# Minibinder edits against a cyanobacterial antitoxin-like protein

The target is an antitoxin Xre/MbcA/ParS-like toxin-binding domain-containing protein from Cyanophyceae, possibly one domain of it. Its site is mostly helical, with adjoining loops, and mixes hydrophobic and charged side chains.

Target sequence: MAIVLDPHTAQHLETFQTLTPIEQSIVTQALQQITSTTAVDPTADALAESIAGRTFTRQERIQLEMDTLARHFQHRRQLLDRSLSASQVAQLLGTSRQTPHDRVSGQTLLAIKDNGKLCFPAWQFDPAGSDGVIDGLPAVLKALAISDYGKLNWLTRANPYLEDTTPIQALKAGQKERVLNTAAAVCQQAALDNHLDFLPT

Starting binder, 78 residues: MSEKKKEELEKLINGLKYIIMVVMNFDLSPKEKKKIAKILRKMHKRVKAMMKSVGKDKEKAELLADLFEDQIDIIIYS

In silico complex, binder last:
């Protein structure tokens, strides 16, 4: 008789096995923190429970954290599917090995550090583009004043202001100014939130 | 570093994680997201500041802070 894991535990084990060592370390650290800490932030707990409309036991919070991390890292794997290394990008663009790093710093290429290496999503490259990338992409990258992972997520998700197309699809369709205006609205909102986020101590 | 400051940091991290995982599992209106975004930004900024003062396990602290930033950006700008 084989030992049958409950479906929830089996799902988490499968997801954990697909994670990079860095991601596994993050999951392990998060779980240890939940299980080992006695410290409680009553204000944060009350807010979280108000959003959910109920309270959660410690075991339920562990399950919820595992589900959240599993979805986050599965989504990350999907977004980084078919990524190129820096050396592959240099070869693709016909440049020196340093050029891809410089372009990331200059916000003319998008890369995500994954397991210690820069990963360049392949969808950004376009031989017909003036810079070897989709026309308009550098301007959008500079307009998005958020993390590189935030940019990756925003560029690849359907956007209601773009008739439910992704910003990448809209750029490829020649809608550069619409995408840029939409990205600028994200930047304007982020600036307002940071300006109003005042904590005197 | 005092044990009191370490306990305060753990408490703040635990609270931030709890809010993030609840928000990521429940549908919020754009108005509700905006409200929560302010709170998440404040808590994350404070976590980062307190992690710098701890000075221990810098690599692990940076990984955790980066995870929170990515999750918050997904919540706010997706």
């Amino acid at each position: 008789m084989a030992i049958v894991l409950d479906p929830h535990t089996a799902q988490h084990l499968e997801t954990f096995q697909t994670l990079t060592p860095i991601e596994q370390s993050i999951v392990t650290q998060a779980l240890q923190q939940i299980t080992s800490t006695t410290a409680v932030d009553p204000t944060a707990d009350a807010l979280a429970e108000s959003i959910a409309g109920r309270t959660f036991t410690r075991q339920e919070r562990i399950q919820l954290e595992m589900d959240t991390l599993a979805r986050h890292f599965q989504h990350r794997r999907q977004l980084l599917d078919r990524s190129l290394s820096a050396s592959q990008v240099a070869q693709l663009l016909g440049t020196s090995r340093q050029t891809p790093h410089d372009r990331v710093s200059g916000q003319t290429l998008l890369a995500i550090k994954d397991n210690g290496k820069l990963c360049f999503p392949a969808w950004q490259f376009d031989p017909a583009g003036s810079d070897g990338v989709i026309d308009g992409l550098p301007a959008v990258l500079k307009a998005l004043a958020i993390s590189d992972y935030g940019k990756l997520n925003w560029l690849t998700r359907a956007n209601p202001y773009l008739e439910d197309t992704t910003p990448i699809q809209a750029l490829k369709a020649g809608q550069k100014e619409r995408v840029l205006n939409t990205a600028a609205a994200v930047c304007q909102q982020a600036a307002l939130d940071n300006h109003l986020d005042f904590l005197p101590t | 570093m005092s044990e009191k400051k370490k306990e305060e940091l753990e408490k703040l991290i635990n609270g931030l994680k709890y809010i993030i995982m609840v928000v990521m599992n429940f549908d919020l209106s754009p108005k509700e997201k905006k409200k929560i975004a302010k709170i998440l930004r404040k808590m994350h900024k404070r976590v980062k500041a307190m992690m710098k003062s701890v000075g221990k396990d810098k690599e692990k602290a940076e990984l955790l802070a980066d995870l929170f930033e990515d999750q918050i950006d997904i919540i706010i700008y997706s």

The binder met the site mainly through helices 1 and 3. All structures and binding changes here were computed, and none was measured. Each mutant was built from and compared with the reference, the best design up to that point.

## 1. N25L

N25L, in helix 1, was predicted to be neutral. The binder's Asn25 had hydrogen-bonded to target Thr68 and Arg71 and packed against Leu64. Leucine kept only the packing, so those bonds appeared dispensable or replaceable. The starting design remained the reference.

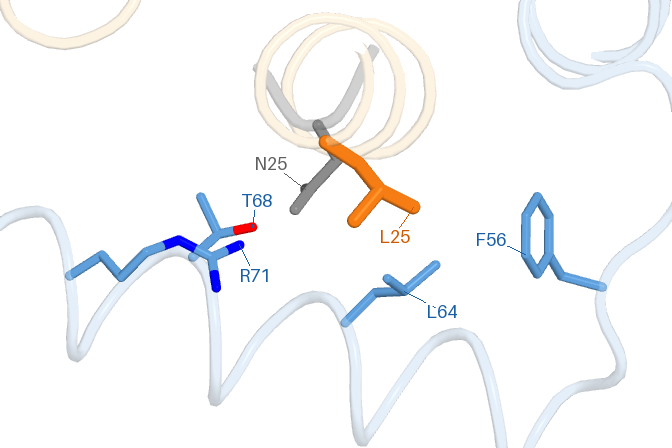
N25L near target Leu64, Thr68 and Arg71, with the old side chain gray, the new one orange and target residues blue. The close-ups each come from a single predicted structure, whose polar contacts are dashed; the text follows the consensus of the predictions, so the two can differ.

## 2. M21E and V22W

With M21E and V22W in helix 1, predicted affinity fell sharply. The binder's Met21 had rested against target Arg61, Leu64, Glu65 and Thr68, and its Val22 against Ala48, Ile51 and Ala52. The mutant could not be placed reliably and was dropped. An acid beside target Glu65, a bulky ring in a valine's space, or both may have been responsible.

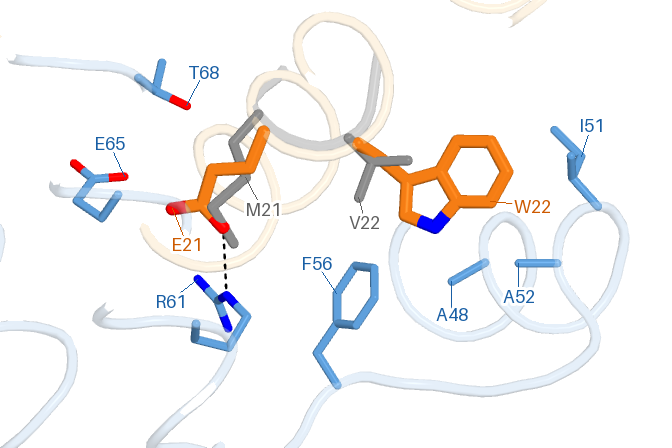
M21E and V22W with target Ala48, Ile51, Arg61 and Glu65.

## 3. K11A

K11A, in helix 1, was expected to enhance affinity and became the reference. Lysine had lain against target Ala39, whereas alanine formed a backbone-to-backbone hydrogen bond with target Asp41. A smaller side chain may have let this loop settle closer. The bond alone was a poor explanation, having also appeared in the neutral N25L mutant.

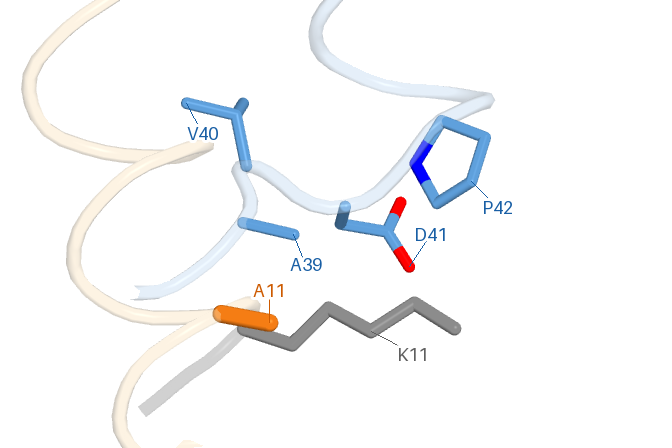
K11A beside target Ala39, Val40 and Asp41.

## 4. K17R

Computed binding went up with K17R, in helix 1, and the edit was carried forward. Lysine had hydrogen-bonded to the backbone of target Ala30. Arginine packed against target Ala30 and Ile34, hydrogen-bonded to Gln33 and formed a salt bridge with Glu65. Its broad guanidinium group can serve several partners, which probably outweighed the nearby positive charge of target Arg61 and the loss of binder Ala11's backbone bond.

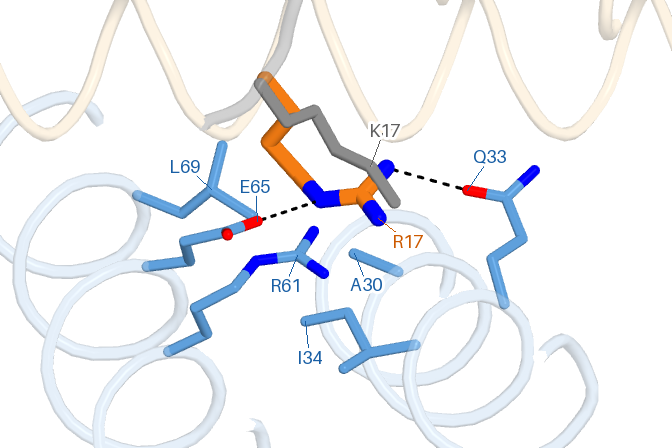
K17R among target Ala30, Gln33, Ile34, Arg61 and Glu65.

## 5. Y18M and Y77F

Y18M in helix 1 and Y77F in helix 3 left predicted affinity unchanged and were not kept. Methionine lost binder Tyr18's hydrogen bonds to target Asp45 and the Phe56 backbone but retained most of its packing. Phenylalanine, like binder Tyr77, touched target Ile146, Val186 and Ala190. Neither hydroxyl seemed essential.

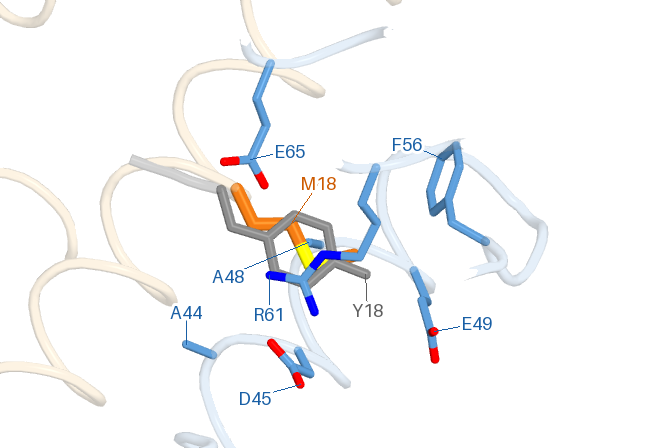
Y18M with target Asp45, Ala48, Phe56 and Arg61.

## 6. Y18R and L67K

Y18R in helix 1 with L67K in helix 3 was predicted to be deleterious, so the reference stood. The binder's Arg18 formed salt bridges with target Asp45 and Glu65, but left Phe56 and lay near the like charge of Arg61. Its Lys67 brought a charge against target His72 and Phe73, where leucine had packed, and also reached Leu69. Either cation could have been costly in partly hydrophobic surroundings.

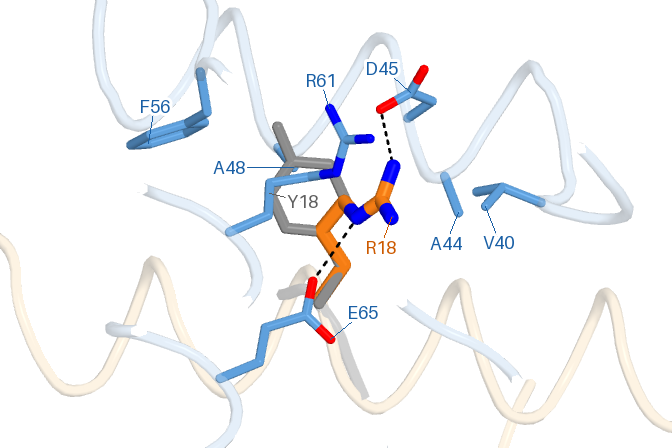
Y18R with target Asp45, Phe56, Arg61 and Glu65.

## 7. V22T

Computed binding held steady with V22T, in helix 1, which was not adopted. Threonine kept valine's contacts with target Ala48 and Ile51 but lost Phe56. The two residues share a branched shape, which probably made the added hydroxyl tolerable.

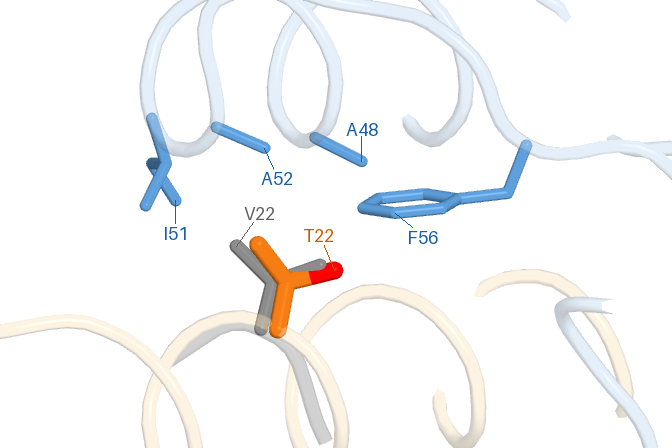
V22T facing target Ala48, Ile51 and Phe56.

## 8. Y18S and N25H

Y18S and N25H, both in helix 1, were together predicted to be neutral and were set aside. Serine gave up tyrosine's packing and hydrogen bonds, only grazing target Ala48 and Arg61. Histidine bonded to target Asp67 and Thr68, in place of asparagine's Thr68 and Arg71, and packed against both and Leu64. Either histidine compensated, or the ring at binder position 18 mattered less than its contacts implied.

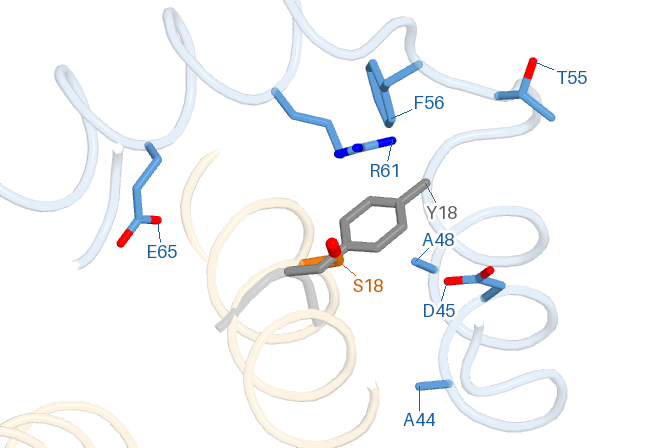
Y18S with target Asp45, Ala48, Phe56 and Arg61.

## 9. E69D

E69D, in helix 3, made no real difference to predicted affinity. Glutamate had touched target Ser147, while the shorter aspartate found no lasting partner. The contact seemed to be worth little, and the reference stayed.

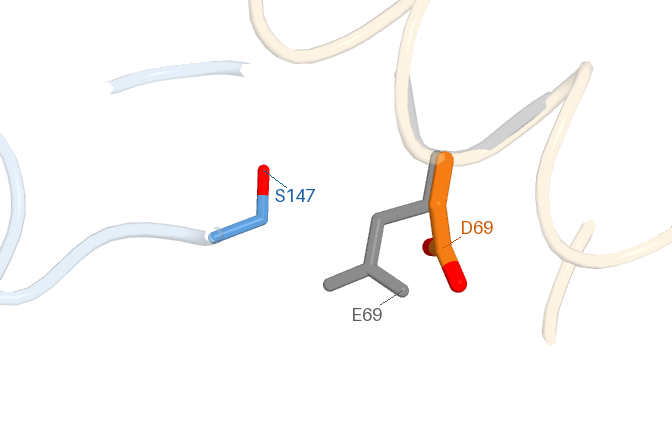
E69D near target Ser147.

## 10. V22W

Predicted affinity fell with V22W alone, and it was rejected. Tryptophan touched target Ile51, Ala52 and Phe56 but lost valine's contact with Ala48. Nearby, binder Tyr18 parted from target Asp45 and binder Phe26 from Ala52, suggesting that the large ring disturbed helix 1's seating. The drop was milder than with M21E alongside, though against a different reference.

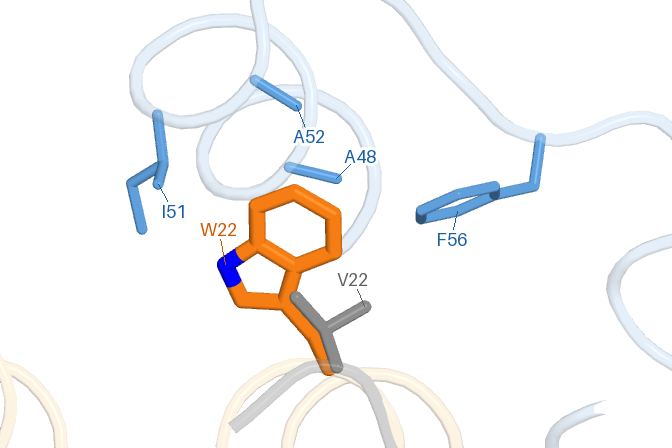
V22W against target Ala48, Ile51, Ala52 and Phe56.

## 11. F26I and K42E

F26I, in the loop after helix 1, and K42E, in helix 2, were expected to leave affinity as it was. Isoleucine packed against target Ile51 and Ala52 instead of Ala52 and Phe56, trading one hydrophobic contact for another. Lysine had only brushed the target's C-terminal tail, and glutamate made no persistent contact. Neither edit was retained.

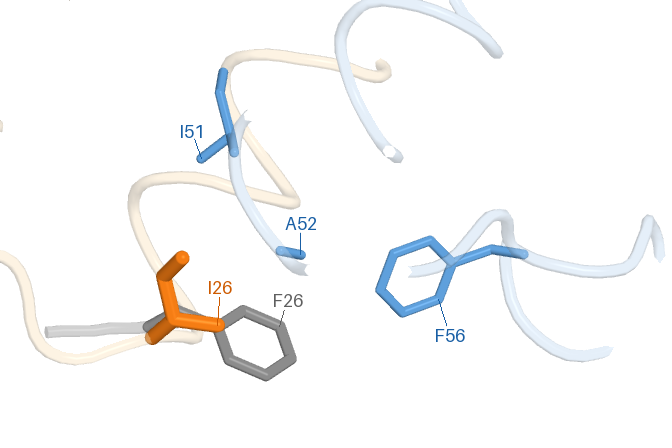
F26I with target Ile51, Ala52 and Phe56.

## 12. Y18F and M21A

Predicted affinity rose with Y18F and M21A in helix 1, making this mutant the reference. Phenylalanine lost tyrosine's hydrogen bonds and its contact with target Ala44, kept Asp45, Ala48, Phe56 and Arg61, and added Glu49 and Glu65. Alanine still touched target Leu64, Glu65 and Thr68, as methionine had. Binder Ala11 and Asn14 also gained contacts with the target loop from Ala39 to Asp41. Less bulk may have allowed a closer fit, but neither edit was tested alone.

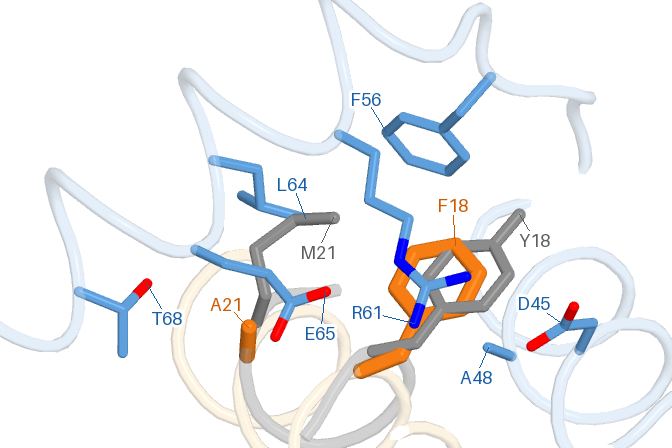
Y18F and M21A with target Asp45, Phe56, Arg61, Leu64 and Glu65.

## 13. M24I and S78A

M24I in helix 1 and S78A at the C-terminus were predicted to be neutral, and the reference was unchanged. Isoleucine packed against target Thr68, which methionine had only skimmed. Alanine, like serine, lay lightly by target Arg157, and also grazed Asn153. Both positions appeared peripheral.

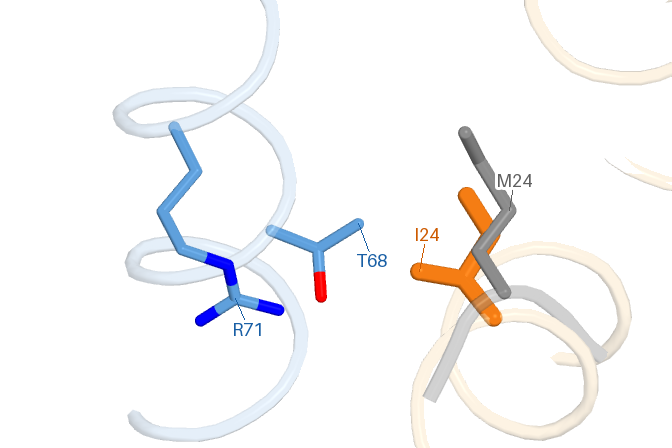
M24I near target Thr68 and Arg71.

## 14. F26L and E59D

Computed binding stayed level with F26L in the loop and E59D in helix 3, so neither was kept. Leucine exchanged phenylalanine's contacts with target Ala52 and Phe56 for Ile51, while aspartate lost glutamate's contact with target Ile22. As with isoleucine, an aliphatic side chain seemed sufficient at binder position 26.

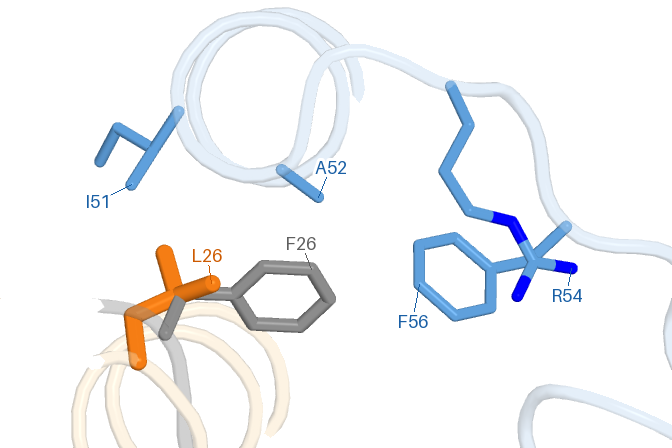
F26L with target Ile51, Ala52 and Phe56.

## 15. E7S

E7S, early in helix 1, did not shift predicted affinity and was not taken forward. Glutamate and serine both made only glancing contact with target Thr38, so the charge probably contributed little.

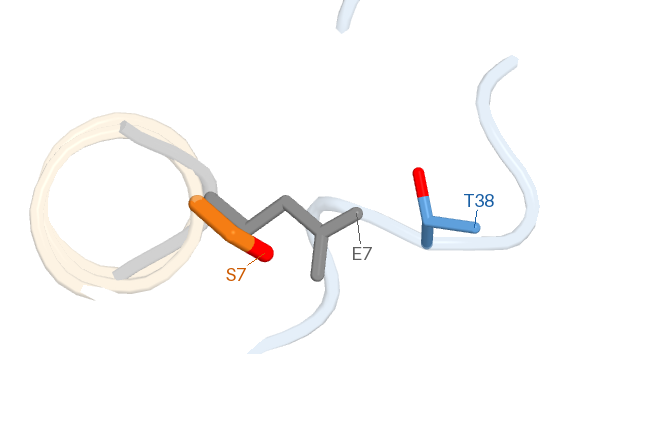
E7S near target Thr38.

## 16. L28K and I76F

L28K in the loop after helix 1 and I76F in helix 3 were predicted to be neutral, leaving the reference in place. Lysine preserved leucine's packing against target Ile51 and added a hydrogen bond to its backbone. Phenylalanine just reached target Asp193, whereas isoleucine had no stable partner. These small additions at the rim apparently counted for little.

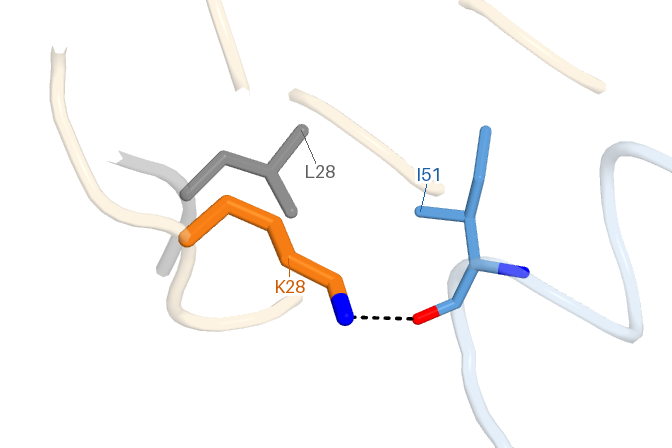
L28K beside target Ile51.

## 17. E7Q

With E7Q, in helix 1, computed binding was essentially unchanged, and the edit was not kept. Glutamine skirted target Thr38 just as glutamate and serine had, consistent with a position at the edge of the interface.

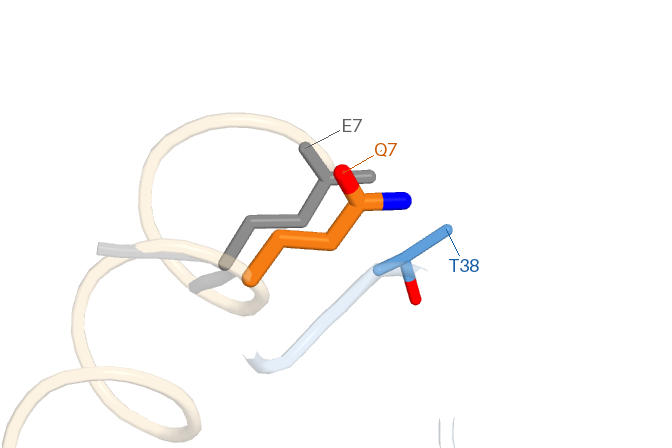
E7Q near target Thr38.

## The best design and what the predictions favor

The best design was the mutant from trial 12, carrying K11A, K17R, Y18F and M21A. Its predicted binding was far better than the starting design's, and its interface was modelled with confidence.

Final sequence: MSEKKKEELEALINGLRFIIAVVMNFDLSPKEKKKIAKILRKMHKRVKAMMKSVGKDKEKAELLADLFEDQIDIIIYS

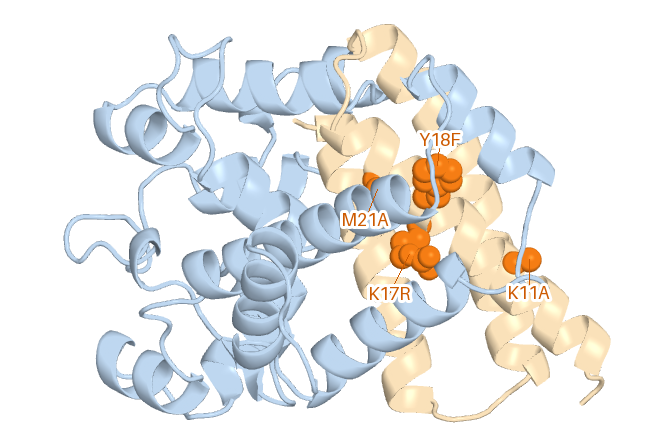
The final complex, with the target pale blue, the binder pale orange and side chains that differ from the start as orange spheres.

All the predicted gains came from helix 1. The predictions favor alanine at binder position 11, beside the target's Ala39 to Asp41 loop, and arginine at 17, reaching target Gln33 and Glu65. They favor phenylalanine at binder position 18, against target Ala48, Phe56 and Arg61, paired with alanine at 21, although other uncharged residues at 18 were tolerated in double mutants. Binder position 22 suits a compact, branched residue facing target Ala48 and Ile51, while 26 accepted each hydrophobic residue tried.

Helix 3 supplied the other main contact surface. Binder Leu63 and Leu67 packed against target Ile22, Ile26, His72 and Phe73, and binder Ile74 and Tyr77 against target Tyr149, Asn153, Ile146 and Val186. Binder Asp70 and Asp73 hydrogen-bonded to target Ser147. Most of these positions were never varied, so their preferences remain open.

The predictions argue against tryptophan at binder position 22. They also caution against glutamate at 21, arginine at 18 and lysine at 67, though each appeared only in a double mutant. Edits at peripheral binder positions such as 7, 24, 69 and 78 offered no predicted gain.